Scientist: The target is a bacterial polymerase beta nucleotidyltransferase domain-containing protein: MTSTIPTQAPQRFGLPEAAIGAIQLVMAAHPEVERAILYGSRAIGRQRPASDIDLTLIGAAITPGTMARIEAELDDLLLPWMIDLSRLADLSHPPLREHIERVGVVLYGREPSPAGTP

The starting design is a 93-residue minibinder: DNEEFRKVFEEIKKILERYGKELEELLKENDGNKEVKKLLKRVKRLMRIIDAAEKIMAKSSDEASEEWFKLVIEVLRENLQEFMKDIKKAKKQ

Folding the sequences together gives this model.
């Protein structure tokens, strides 16, 4: 699955589905990650083919060690794009946080259990 | 055809190797130049991306693989254009 070459299908965010899936599998391997939010040019449809992949992670249990492992695993995918990875809680610049809130798209979300069901 | 993609990857690798040598020479003249160090890291990463694509190419020749190789080449070409501009700036400043 992680090495699947994309078939020619409509691309989301200018990325092949296989590339999106590979990133999602990295996130899924780390229980601390609750969500990964795509933002920037690819989120608003203004990307170029070589545009970076701007990702920010949400999860109260994410540590610097978690971030380092995820960065290494993303780098090991050897995708042709640079992945700009951050933790949302670490971003303090208000215009950037407003941008993410306005245009951010959930690229990965851990499946929540049904909320308080009987 | 994988043969044509292989030739393009080899051409790009030769360009990257030449730039890598130029950047290493610049570091010998000024080993604290952070911009040159960043550029050298980009060259090395681009070389690894090509190596990974070549490994996939050795294992696969279907149509989906060809579309991937075309995309990788397009991204590499854009990176090379930006890279050449960045090297010029690093040499002058």
């Amino acid at each position: 699955m992680t090495s699947t070459i994309p078939t020619q299908a409509p691309q989301r965010f200018g990325l092949p589905e296989a590339a999106i899936g590979a990133i999602q599998l990295v996130m899924a391997a780390h229980p601390e990650v609750e969500r990964a939010i795509l933002y920037g040019s690819r989120a608003i449809g203004r990307q170029r083919p070589a545009s970076d992949i701007d990702l920010t992670l949400i999860g109260a249990a994410i540590t610097p060690g978690t971030m380092a492992r995820i960065e290494a695993e993303l780098d090991d995918l050897l995708l042709p794009w640079m992945i700009d990875l951050s933790r949302l809680a670490d971003l303090s610049h208000p215009p950037l946080r407003e941008h993410i809130e306005r245009v951010g798209v959930v690229l990965y979300g851990r499946e929540p259990s049904p909320a308080g069901t009987p | 055809d994988n043969e044509e993609f292989r030739k393009v990857f080899e051409e790009i690798k030769k360009i990257l190797e030449r730039y890598g040598k130029e950047l290493e020479e610049l570091l010998k003249e000024n080993d604290g130049n952070k911009e040159v160090k960043k550029l050298l890291k980009r060259v090395k990463r681009l070389m690894r991306i090509i190596d990974a694509a070549e490994k996939i190419m050795a294992k696969s020749s279907d149509e989906a693989s060809e579309e991937w190789f075309k995309l990788v080449i397009e991204v590499l070409r854009e990176n090379l254009q930006e890279f050449m501009k960045d090297i010029k700036k690093a040499k002058k400043q």

How does it sit?

Colleague: Every structure and effect here is a prediction, with no binding measurements behind it. Binder helices 2 and 3 lie mostly against target loops. Binder I49, W68, L71 and V75 cover a nonpolar patch that includes target P16, P80 and W81. At the edges, binder R45 and R48 form salt bridges with target D75, and binder E78 with target R48.

Scientist: The first trial swaps binder L to R at position 71. What happens?

Colleague: Predicted affinity decreases sharply. The leucine rests against target P16 and W81, and with arginine the model finds no reliable placement for the binder. Those rings probably make poor surroundings for a charge.

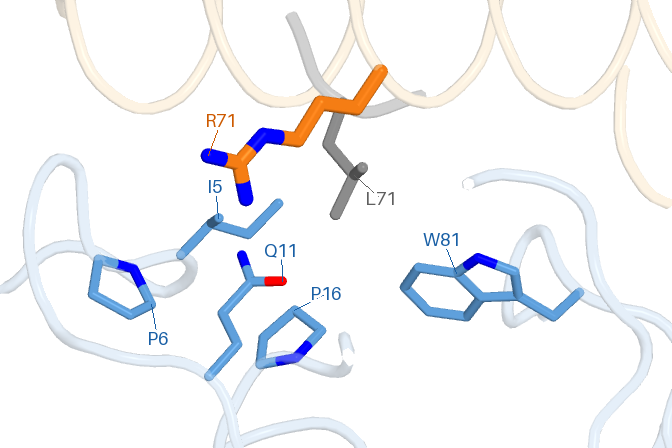
L to R at position 71 near target P16 and W81, with the old side chain gray, the new one orange and target residues blue. Throughout, dashed lines are the polar contacts of just the one model drawn; the text follows the consensus of the predictions, so the two can differ.

Scientist: What about S to A at position 65 with V to K at position 72?

Colleague: That pair is predicted to be highly deleterious. Binder S65 only grazes target I5, and V72 grazes target P80, yet the variant has no dependable pose. Lysine beside the nonpolar patch is a plausible cause, but neither swap is tested alone.

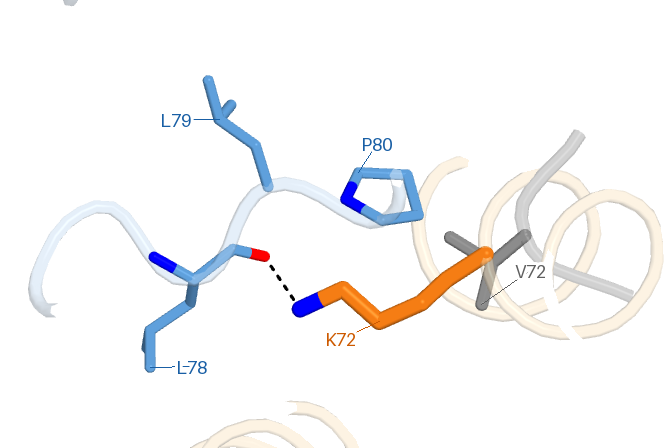
V to K at position 72, with target L78, L79 and P80.

Scientist: And I to T at position 56 with E to K at position 67?

Colleague: The predicted effect is neutral, so the starting design remains the running best. Binder position 56 stops packing on target I5, and position 67 loses its faint touch on target Q8. These contacts near the target's N-terminus appear dispensable.

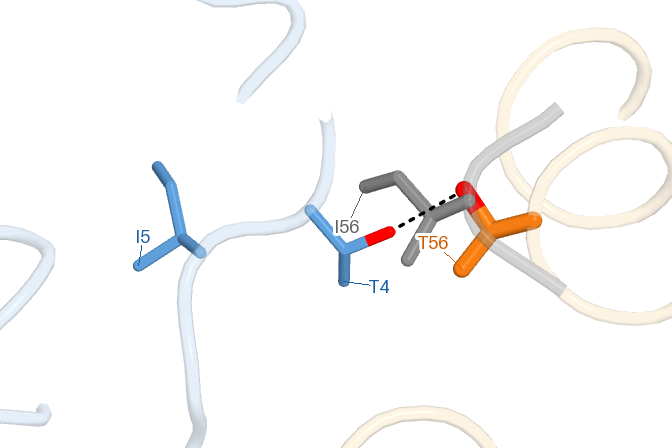
I to T at position 56, with target T4 and I5.

Scientist: Next, I to V at position 49 and K to E at position 70?

Colleague: Predicted affinity increases greatly, and this becomes the running best. Binder I49 lies against target L79 and P80, whereas valine, one carbon smaller, meets L78 and P80. It may fit that loop more comfortably. Binder position 70 has no lasting target contact either way, but its charge reversal could also contribute.

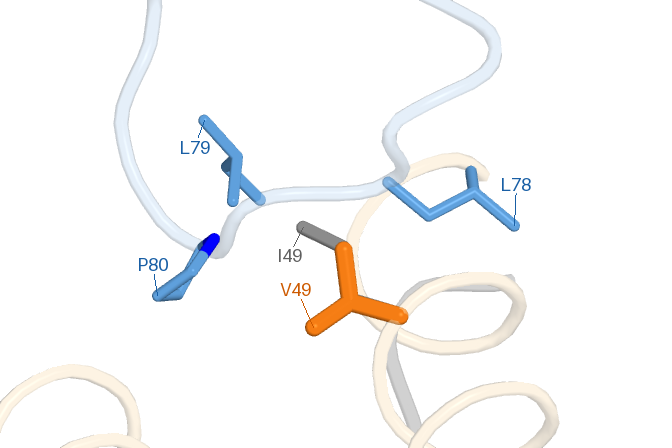
I to V at position 49, with target L78, L79 and P80.

Scientist: How about A to F at position 52, E to V at position 74 and E to D at position 78?

Colleague: Together they are predicted to be harmless but no help, and they aren't kept. All three keep their partners: binder 52 with target L78, 74 with target P49, and 78 with target R48, P49 and A50. New contacts, from binder R42 to target D52 and binder E82 to target R48, bring no net gain.

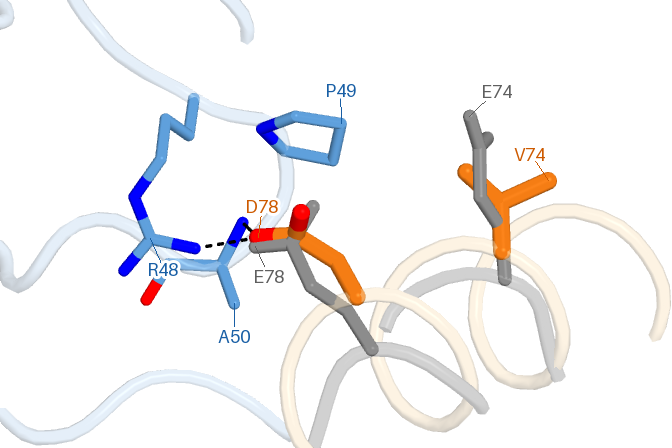
E to D at position 78 and E to V at position 74, with target R48, P49 and A50.

Scientist: What does D to S at position 1 do?

Colleague: It is predicted to stabilize the complex, and it joins the running best. Neither residue at this end of the binder makes steady contact with the target, so the contacts don't explain the gain.

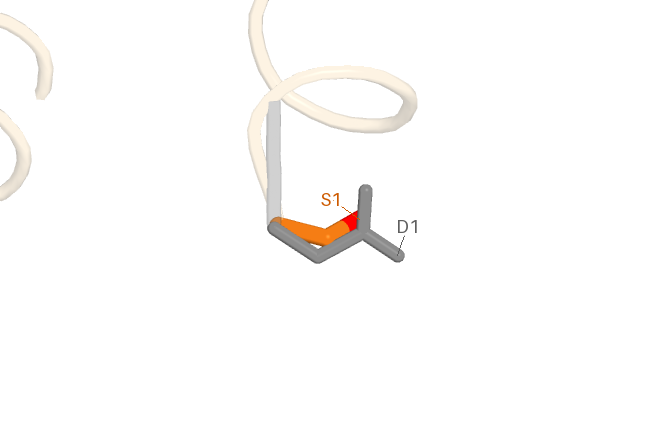
D to S at position 1, with the old binder laid onto the new pose and no target residue close enough to draw.

Scientist: And N to R at position 79?

Colleague: By the model, that design is much less likely to bind. Binder N79 just brushes target A50. Arginine hydrogen-bonds to the A50 backbone and forms a salt bridge with target D52, while binder R42 loses its packing on target M82. Accommodating the long side chain may cost more than the new bonds return.

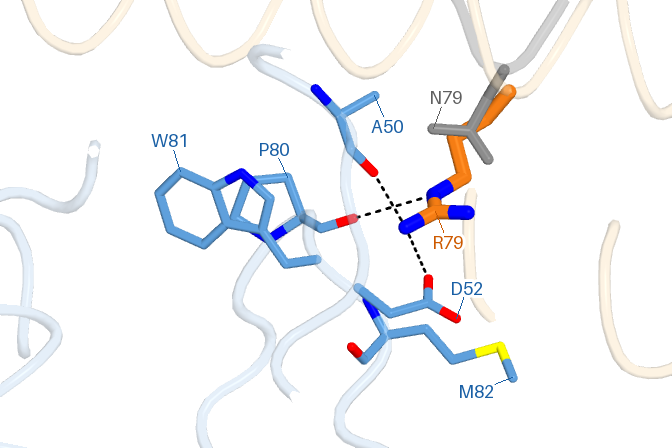
N to R at position 79, with target A50, D52 and M82.

Scientist: What about A to W at position 64 with E to W at position 78?

Colleague: These swaps are predicted to destabilize the complex. Binder W64 reaches target T4 and I5, which alanine doesn't, and binder L71 picks up target P10. Binder W78 lies over target R48, P49 and A50 but lacks glutamate's salt bridge to R48. The extra packing may not repay that loss, though either tryptophan could be responsible.

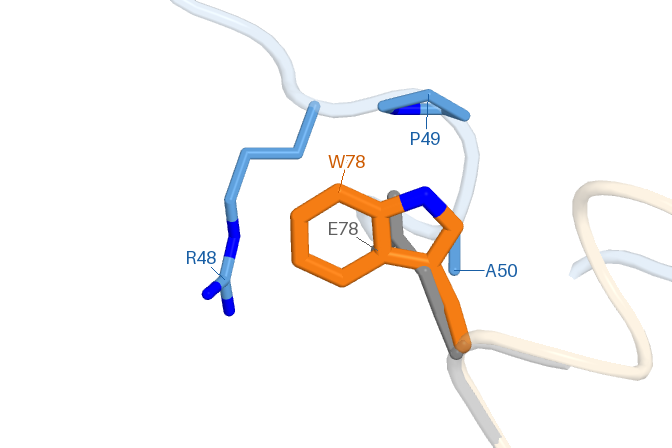
E to W at position 78, with target R48, P49 and A50.

Scientist: Then R to Y at the binder's own position 48?

Colleague: The prediction is that it's harmful. In the running best, this arginine pairs with target D76 and packs against target L78. Tyrosine loses the salt bridge and hardly reaches L78, and binder R45 lets go of the target D75 backbone. A few contacts appear elsewhere, but this acidic edge seems to suit a long, positive side chain.

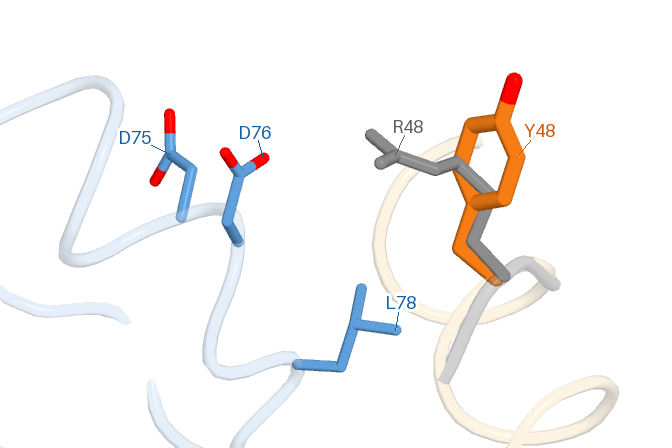
R to Y at position 48, with target D75, D76 and L78.

Scientist: How does L to V at position 46 fare?

Colleague: Predicted affinity decreases. Binder L46 lightly touches target P80, valine falls short of it, and binder R42 comes off target M82. The leucine may help position its neighbors, and valine is also less suited to a helix.

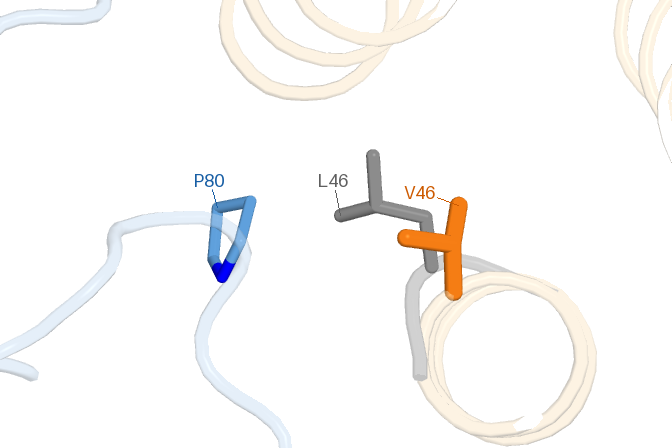
L to V at position 46, with target P80.

Scientist: And R to F at position 45 with V to S at position 72?

Colleague: The model predicts a strongly destabilized complex. Binder R45 has a salt bridge to target D75 and hydrogen bonds to the backbone of D75 and L79. Phenylalanine can make none of these and settles on target P80, W81 and M82 instead. Binder position 72 goes from packing on P80 to skimming it, and binder W68 loses target P16. Either swap could account for the drop.

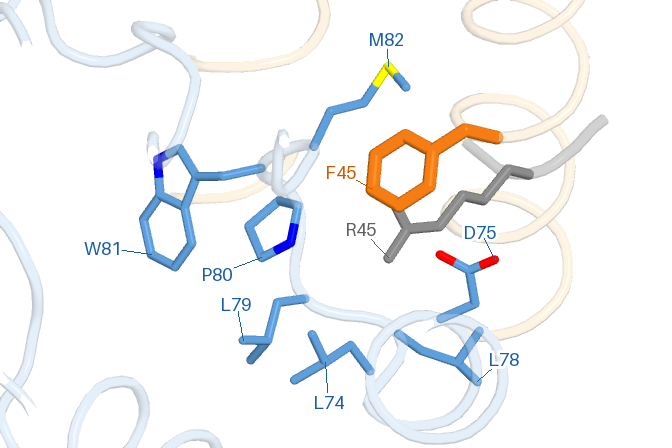
R to F at position 45, with target D75, L79, P80, W81 and M82.

Scientist: What about R to I at position 45, V to D at position 49 and W to K at position 68?

Colleague: That combination is predicted to be very harmful, and no credible pose emerges. Isoleucine cannot make binder R45's polar bonds. Charges replace binder V49, which covers target L78 and P80, and binder W68, which covers target P16, P80 and W81. Burying charge there is probably costly, though the three effects can't be separated.

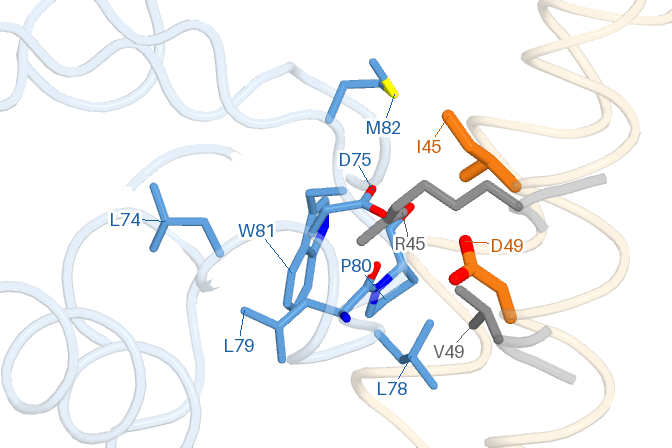
R to I at position 45 and V to D at position 49, laid onto the earlier design's pose, with target D75, L78 and P80.

Scientist: Next, R to F at position 42, R to H at position 45 and E to D at position 67?

Colleague: The trio is predicted to be beneficial, and all three enter the running best. Binder F42 packs on target W81 as well as M82, where arginine reaches only M82. Binder H45 trades its bonds to target D75 for packing on D75 and L78, and keeps the hydrogen bond to the L79 backbone. Binder D67 stays peripheral. Binder K38, L46 and E78 also gain packing, on target M82, P80 and R48 respectively. Fuller coverage of the loop may explain the gain, though no swap can be credited alone.

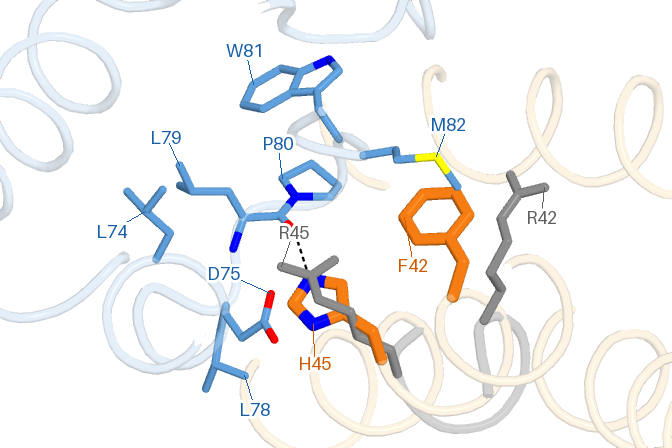
R to H at position 45 and R to F at position 42, with target D75, L78, L79, W81 and M82.

Scientist: And E to D at position 78 by itself?

Colleague: Predicted affinity is about unchanged, so glutamate stays. Aspartate preserves the salt bridge to target R48 and the hydrogen bond to the target A50 backbone, and adds packing on P49. Either acid apparently serves.

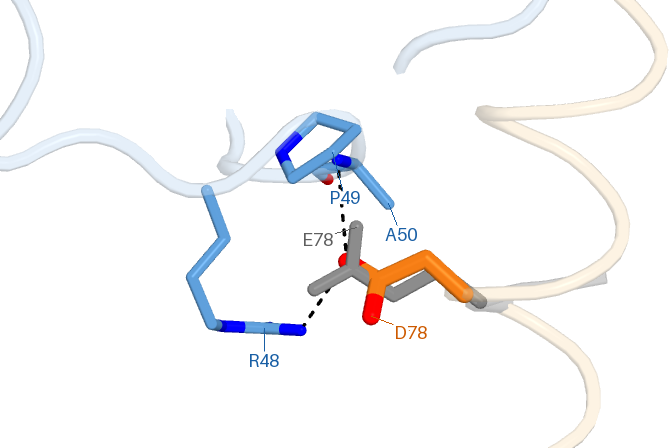
E to D at position 78, with target R48, P49 and A50.

Scientist: What about F to I at position 42, L to F at position 71 and E to D at position 78?

Colleague: The design becomes far less likely to bind, by the model. Binder I42 keeps target M82 but loses W81, while binder F71 still meets target P16 and W81, perhaps too tightly. Binder K38, H45 and L46 each lose a packing contact, despite some gains nearby. D78 keeps its polar bonds and is neutral alone, so suspicion falls on the other two swaps.

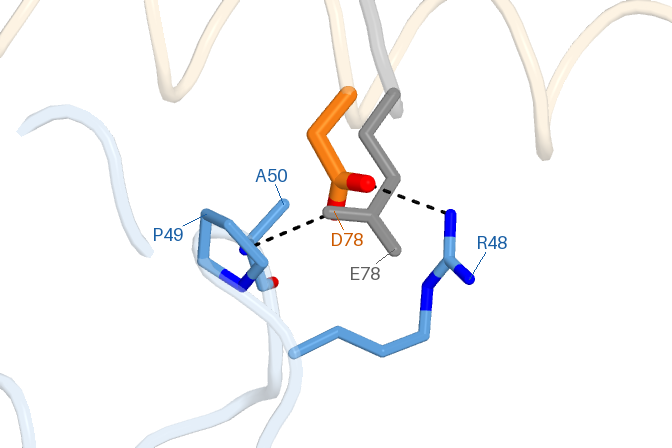
E to D at position 78, with target R48, P49 and A50.

Scientist: How about F to W at position 42, E to L at position 78 and N to V at position 79?

Colleague: Predicted affinity decreases steeply. The pose shifts, and binder W42 reaches target M82 but no longer W81. Binder L78 meets only target P49, giving up the bonds to R48 and A50, while binder V79 packs on A50. Binder V49 loses target P80, and binder K38 and H45 lose packing too. The disruption is too widespread to pin on one swap.

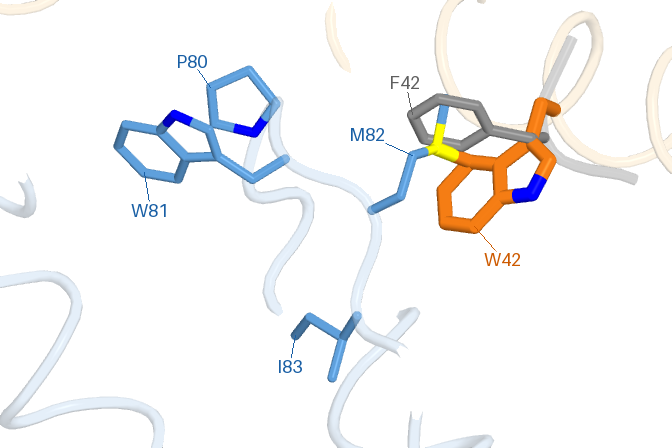
F to W at position 42, with target P80, W81 and M82.

Scientist: And F to S at position 42 with S to H at position 61?

Colleague: This pair is predicted to be deleterious. Binder S42 loses target W81 and scarcely reaches M82. Binder K38 also leaves M82, and binder H45 moves from target L78 to M82. Binder position 61 has no steady target contact before or after, so the missing ring is the likelier cause.

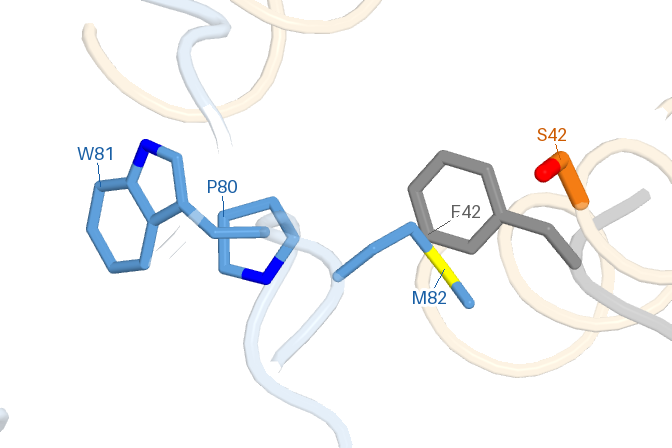
F to S at position 42, with target P80, W81 and M82.

Scientist: Which design is best overall?

Colleague: The one carrying S1, F42, H45, V49, D67 and E70. It is predicted to bind far better than the start, with a confidently modelled interface. Its sequence is: SNEEFRKVFEEIKKILERYGKELEELLKENDGNKEVKKLLKFVKHLMRVIDAAEKIMAKSSDEASEDWFELVIEVLRENLQEFMKDIKKAKKQ

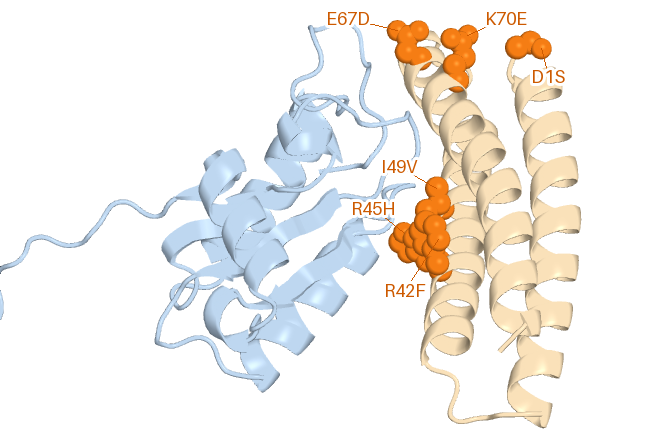
The whole final complex, with the target pale blue, the binder pale orange and side chains that differ from the start as orange spheres.

Scientist: So what does this target want from a binder?

Colleague: The predictions favor close nonpolar coverage of the target loop from L78 to M82, supplied by binder F42, L46, V49, W68, L71, V72 and V75. Size seems to matter. Phenylalanine is the only residue tried at position 42 that packs on both target W81 and M82, and leucine outperforms valine at position 46.

Around that patch, they favor a positive residue at binder 48 for target D76, an acid at binder 78 for target R48, and a side chain at binder 45, such as histidine, that can hydrogen-bond to the target L79 backbone. They argue against charge at binder 71 and arginine at 79 and, less certainly because those swaps come in groups, against charge at 49, 68 or 72 and hydrophobic replacements at 45 or 78.